# Substitutions in a minibinder against a GFA family protein

The binder covers a patch of strands and neighbouring loops on its target, a GFA family protein from Pseudomonadota. The strands display hydrophobic side chains alongside arginines, while the loops offer backbone groups for hydrogen bonding and an aspartate.

Target sequence: MIILGGCLCGRVRYRVDGSLGPLVYCHCVQCRKAQGVGFAANVPVPMHNFEIVTGTEFVKGYCASPDKTRYFCANCGAPLYSHVTGAANIRLRVGSVDGAPTLTPSAHIFMSSKAPWIMIADDLPQYPQREPGRN

Starting binder, 90 residues: NFVDYSGLSKKERAEVENLVLAIMQGVHRAVMNGMSRKDIYDRIIKILEAIVKHVKNKKQRKAMKKFLEKFKNDKGFMEDFIKEAQKVPQ

Folding the sequences together gives this model.
Amino acid sequence: MIILGGCLCGRVRYRVDGSLGPLVYCHCVQCRKAQGVGFAANVPVPMHNFEIVTGTEFVKGYCASPDKTRYFCANCGAPLYSHVTGAANIRLRVGSVDGAPTLTPSAHIFMSSKAPWIMIADDLPQYPQREPGRN
Amino acid sequence: NFVDYSGLSKKERAEVENLVLAIMQGVHRAVMNGMSRKDIYDRIIKILEAIVKHVKNKKQRKAMKKFLEKFKNDKGFMEDFIKEAQKVPQ
């Protein structure tokens, strides 16, 4: 199964080989600022299953901390994914996914910094920090 | 239909339909953001080539290869596809 996605302007297009992993809602302050919204919605994707197909020259990274880079389109600013140095997975921002693939919501994390104007109506597990068992 | 779904199972067809939708969504955004028609065409070709290269199911690969060849070789087909992509909600 192949999943496609990309940025807002269409210059960056990627593919994912296989299904998307469990969807996590991260409420940490860096995610809030990077997304311009109350949280980041992301899934793990093994790096060997992820490829930028077109527009690699528009993919830019920002390091807010020494080991984590947040990638976005340099032309339109759309967030795409993040990667922790040495990790086997990237964290894909699901808002950049195209088509209608199935996503499995799994948890809210970093709830200790949740924005008070975000209302959660689901019954997913909520963790003050990282979810158990993250790879 | 832009893709010939002959011989695909329900599941195989649904997966290909989702890929076509994803391509159309990207095309619509590119048009709305002022990308030139040449750049849109070149990027669709690269995306279709990547799909053909990486899809493992033989029937799906055959269907996508046929679609890629029509897209390259039939200007009317290509223009119709880009036109229809712009009708997909963004």
């Amino acid at each position: 199964m192949i999943i496609l996605g990309g940025c807002l302007c269409g210059r960056v297009r990627y593919r994912v080989d296989g299904s998307l992993g469990p969807l996590v809602y991260c409420h940490c302050v860096q995610c809030r600022k990077a997304q311009g919204v109350g949280f980041a919605a992301n899934v793990p994707v093994p790096m060997h299953n992820f490829e930028i197909v077109t527009g690699t020259e528009f993919v830019k990274g920002y390091c807010a901390s020494p080991d984590k880079t947040r990638y976005f389109c340099a032309n339109c600013g759309a967030p795409l994914y993040s990667h922790v140095t040495g990790a086997a997975n990237i964290r894909l921002r699901v808002g950049s996914v195209d088509g209608a693939p199935t996503l499995t919501p799994s948890a809210h994390i970093f709830m200790s910094s949740k924005a008070p104007w975000i209302m959660i109506a689901d019954d997913l597990p909520q963790y003050p920090q990282r979810e158990p068992g993250r790879n | 239909n832009f893709v010939d779904y002959s011989g695909l199972s329900k599941k195989e067809r649904a997966e290909v339909e989702n890929l076509v939708l994803a391509i159309m969504q990207g095309v619509h955004r590119a048009v709305m953001n002022g990308m030139s028609r040449k750049d849109i065409y070149d990027r669709i070709i690269k995306i279709l080539e990547a799909i053909v290269k990486h899809v493992k199911n033989k029937k799906q690969r055959k269907a996508m290869k046929k679609f890629l060849e029509k897209f390259k070789n039939d200007k009317g087909f290509m223009e119709d596809f880009i036109k229809e992509a712009q009708k997909v909600p963004q």

The binder's first helix lies across target strand residues I2 and L4 and reaches the loops at C7 to C9 and D98 to A100. Its second helix meets target L4, R11, R13, R15, V53 and T54.

All structures and binding effects described here are computed predictions, not experimental measurements. Each design makes one substitution in the reference, meaning the best design so far, and is compared with it.

Design 1. K to E at position 11 is predicted to weaken binding greatly. Neither side chain makes steady contact with the target from this spot in the first helix, yet binder Q25 loses its packing against target D98, and binder I47 against target L4. The charge reversal may act indirectly, but the local contacts do not explain how.

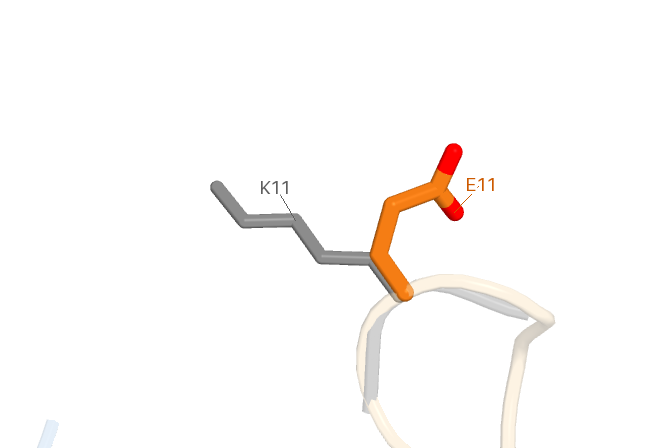
K to E at position 11, with the old side chain gray and the new one orange; target residues, blue in close-ups, are too distant to appear here. The close-ups each come from a single predicted structure, whose polar contacts are dashed; the text counts only contacts that most of the models share.

Design 2. R to L at position 29 is expected to hurt binding badly. From the first helix, the arginine hydrogen-bonds to the backbone of target C7, rests against L8 and forms a salt bridge with D98, despite the like charge of target R13 nearby. Leucine only grazes C7, L8 and C9, so it seems to give up the polar contacts without supplying useful packing.

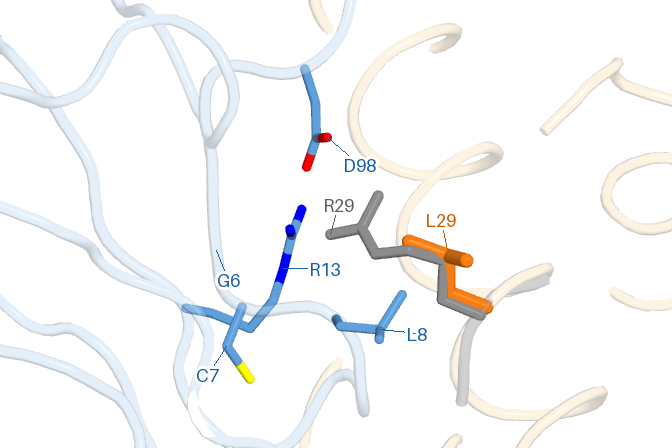
R to L at position 29, with target C7, L8, R13 and D98.

Design 3. D to E at position 80 is predicted to leave binding about the same. Both residues are acidic, and neither engages the target from this position in the fourth helix. The starting design remains the reference.

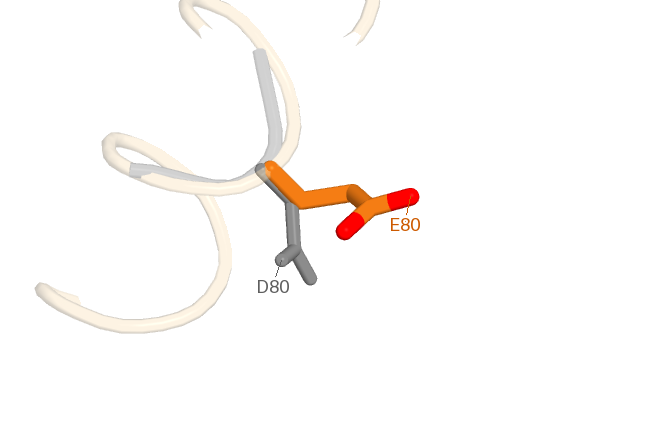
D to E at position 80, with no target residue near enough to draw.

Design 4. I to M at position 51 is predicted to be severely damaging. The isoleucine, in the second helix, only brushes target I2 and L4, but with methionine the binder cannot be placed reliably on the target. The compact, branched side chain may support the helix arrangement in a way that a longer, flexible one cannot.

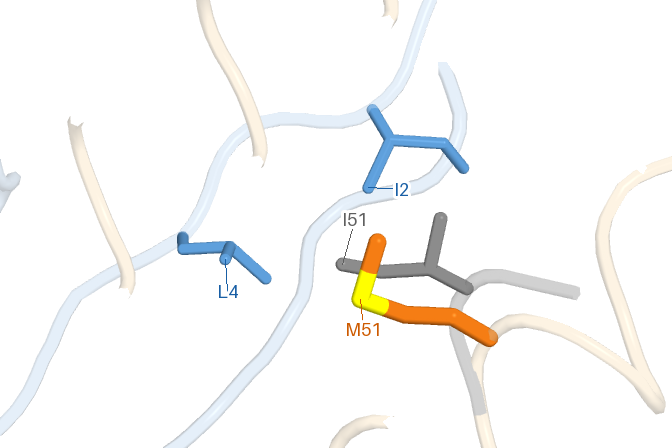
I to M at position 51, beside target I2 and L4.

Design 5. A to G at position 30 is predicted to impair binding. Both residues make only glancing contact with target C9, but binder M35 loses its contact with target R11. Glycine favors helices less than alanine does, so it may loosen this end of the first helix and the loop that follows.

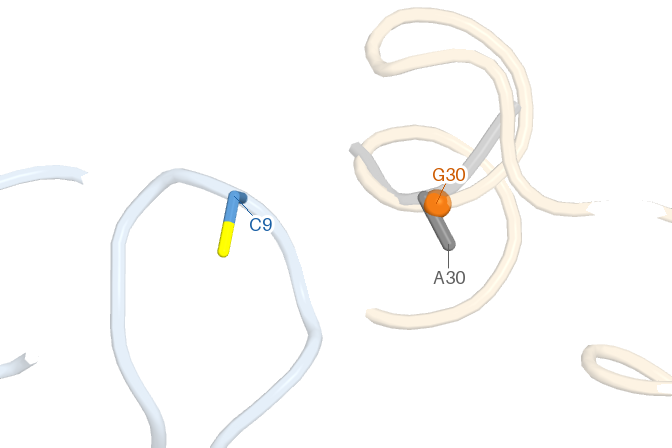
A to G at position 30, near target C9.

Design 6. A to R at position 22 is predicted to weaken binding sharply. This first-helix alanine nestles against target L4 and D98, and its backbone hydrogen-bonds to target R13. With arginine, no dependable model of the complex emerges, probably because the helix lies too close to the target to admit a long side chain.

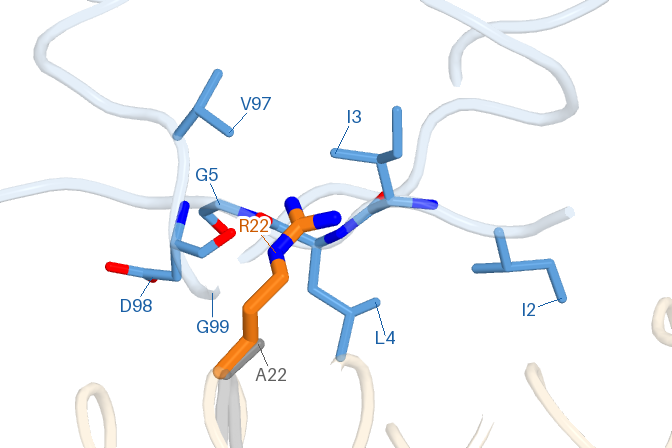
A to R at position 22, overlaid on the reference pose, with target L4, D98 and G99.

Design 7. A to T at position 22 is predicted to impair binding severely. Threonine keeps the contact with target D98 but loses L4 and the hydrogen bond to R13. Binder N18, L21 and Q25 also lose packing along the target's D98 to A100 loop, although binder M35 gains a contact with target G10. Even a small branched residue appears to be enough to displace the helix.

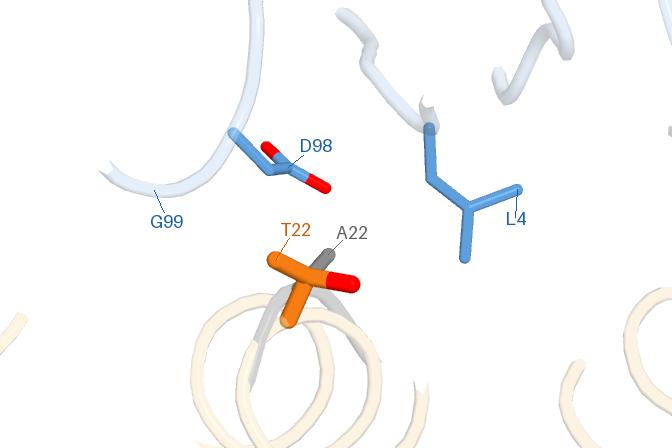
A to T at position 22, with target L4, D98 and G99.

Design 8. V to E at position 55 is predicted to strengthen binding. In the loop after the second helix, valine lightly touches target I2, and glutamate lightly touches both M1 and I2. Such faint contacts do not explain the gain, though a charged residue may suit the edge of the interface better than a hydrophobic one. This design becomes the reference, and E55 is carried forward.

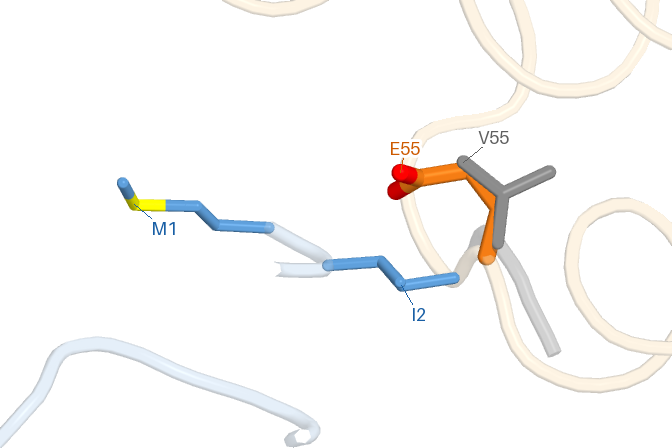
V to E at position 55, near target M1 and I2.

Design 9. L to I at position 19 is expected to hurt binding. Leucine in the first helix sits against target I2 and L4, whereas isoleucine hardly reaches them, and binder I47 also loses contact with L4. The two side chains are isomers, which suggests that this hydrophobic patch is sensitive to where the branch falls.

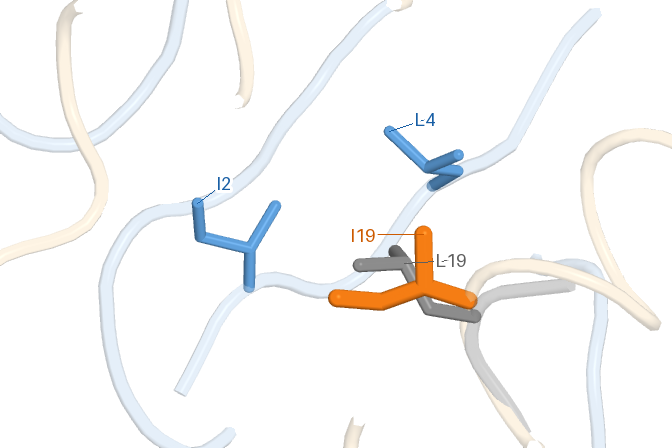
L to I at position 19, facing target I2 and L4.

Design 10. E to D at position 55 is predicted to be tolerated, with no clear change in binding. The shorter aspartate still skims target I2 but no longer reaches M1. Acidic or polar character may therefore matter more here than reach. The reference keeps E55.

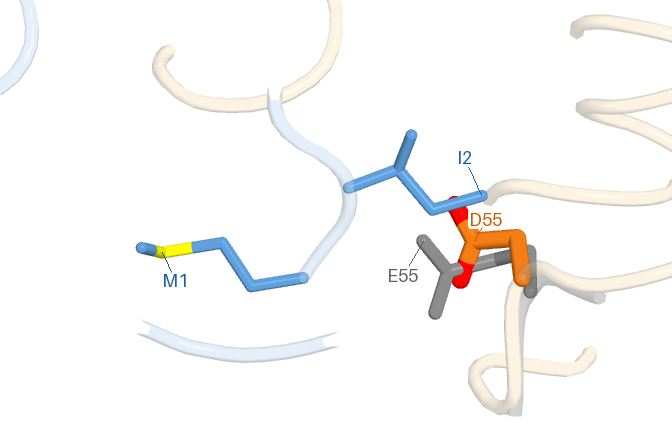
E to D at position 55, with target M1 and I2.

Design 11. I to Y at position 47 is predicted to be highly damaging. The isoleucine extends from the second helix to lie against target L4 and R13. With tyrosine, the binder's placement becomes uncertain, plausibly because the large ring cannot fit that space.

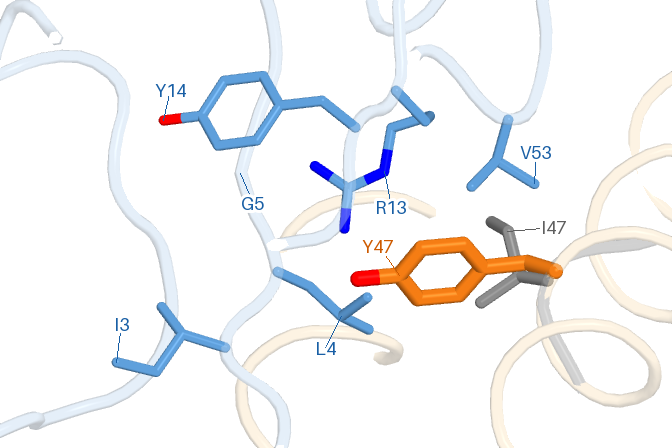
I to Y at position 47, overlaid on the reference pose, with target L4, R13 and V53.

Design 12. Q to F at position 25 is predicted to weaken binding greatly. The glutamine, in the first helix, leans on target D98 and hydrogen-bonds to the backbone of G99. Phenylalanine contacts G99 but makes neither original interaction, and binder L21 loses its own contact with G99. The target backbone here seems to need a polar partner, which a phenyl ring cannot provide.

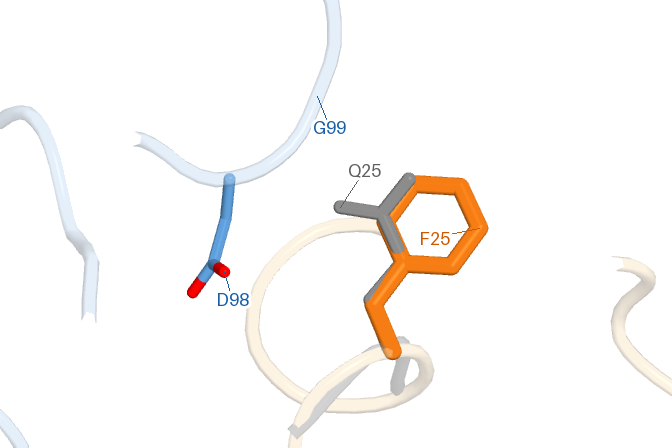
Q to F at position 25, beside target D98 and G99.

Design 13. R to N at position 29 is expected to make little difference to binding. Asparagine stays against target L8 but gives up the hydrogen bond to C7 and the salt bridge with D98. Removing a positive charge from beside target R13 may offset those losses. The reference is unchanged.

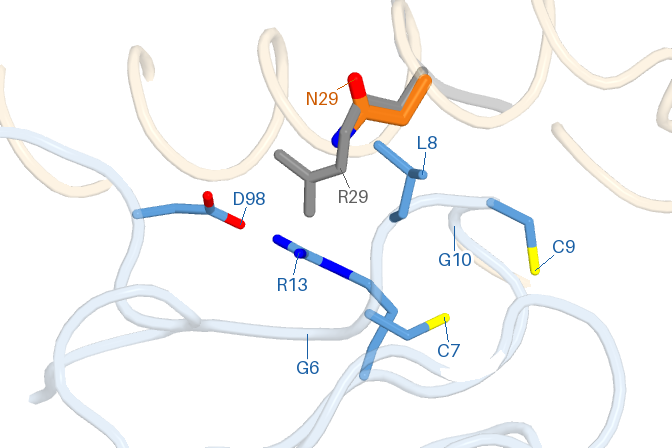
R to N at position 29, with target C7, L8, R13 and D98.

Design 14. R to Y at position 29 is predicted to be tolerated, leaving binding about level. Like asparagine, tyrosine retains just the contact with target L8. Both also carry a polar group, so packing, polarity or both may set them apart from leucine, although leucine is compared with an earlier reference. R29 stays.

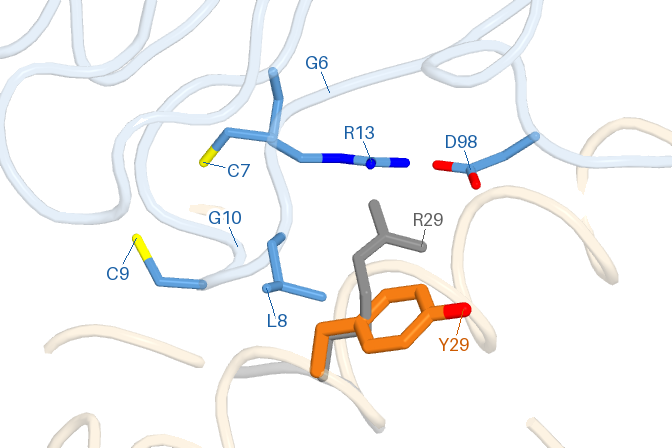
R to Y at position 29, with target C7, L8, R13 and D98.

Design 15. I to Y at position 51 is expected to hurt binding severely. In the current reference, the isoleucine rests against target I2; with tyrosine, no reliable bound arrangement is found. Methionine has the same effect, suggesting that the site accommodates neither extra length nor extra bulk.

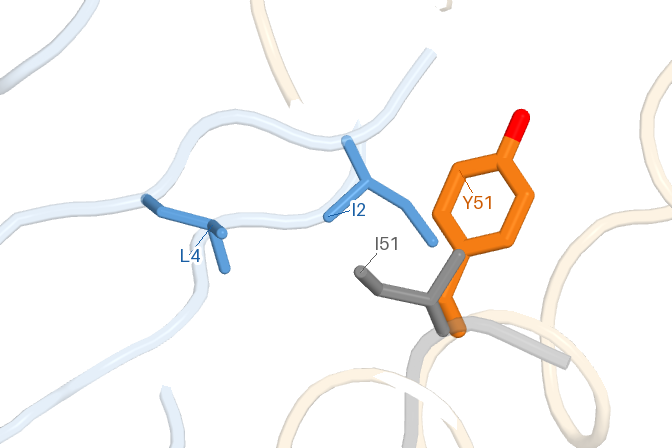
I to Y at position 51, overlaid on the reference pose, with target I2 and L4.

Design 16. R to M at position 43 is predicted to improve binding. The second-helix arginine hydrogen-bonds to the backbone of target R11 and contacts R11 and T54. Methionine exchanges these for packing against target R13. A neutral, flexible side chain can lie along an arginine's hydrocarbon stem without charge repulsion, which may outweigh the lost hydrogen bond. This design becomes the reference.

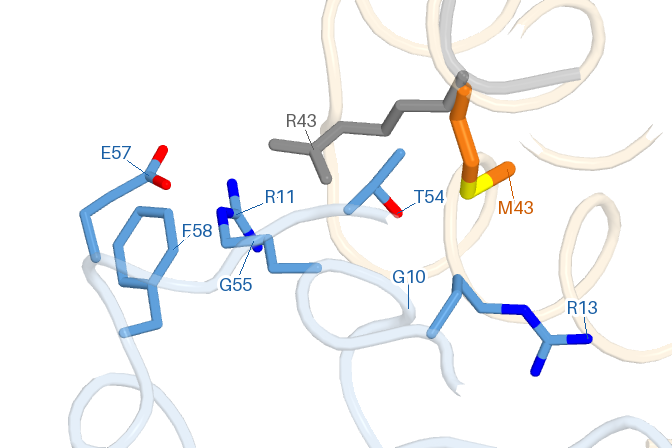
R to M at position 43, with target R11, R13 and T54.

The best design overall is design 16, which combines V to E at position 55 with R to M at position 43. It is predicted to bind far more strongly than the starting binder.

Final binder: NFVDYSGLSKKERAEVENLVLAIMQGVHRAVMNGMSRKDIYDMIIKILEAIVKHEKNKKQRKAMKKFLEKFKNDKGFMEDFIKEAQKVPQ

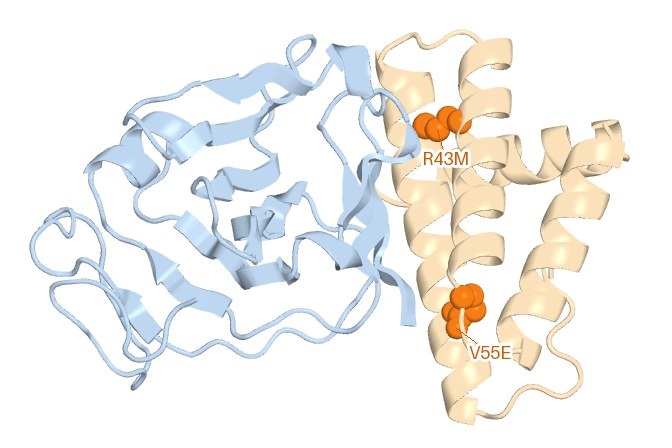
The final complex, with the target pale blue, the binder pale orange and the substituted side chains, M43 and E55, as orange spheres.

Against this target, the predictions favor a closely fitted hydrophobic centre, with binder L19, A22, I23, I47 and I51 covering target I2 and L4. They prefer a small alanine at position 22, leucine at 19 and isoleucine at 47 and 51. Along the target loops, the favored design has binder N18 and Q25 hydrogen-bonding to the backbone, while position 29 accepts arginine, asparagine or tyrosine, each bearing a polar group and reaching target L8. Toward the edges, the predictions favor neutral methionine at position 43, beside the target's arginines, and an acidic residue at 55. They argue against longer or bulkier side chains at 22, 47 and 51, phenylalanine at 25, leucine at 29, glycine at 30 and charge reversal at 11.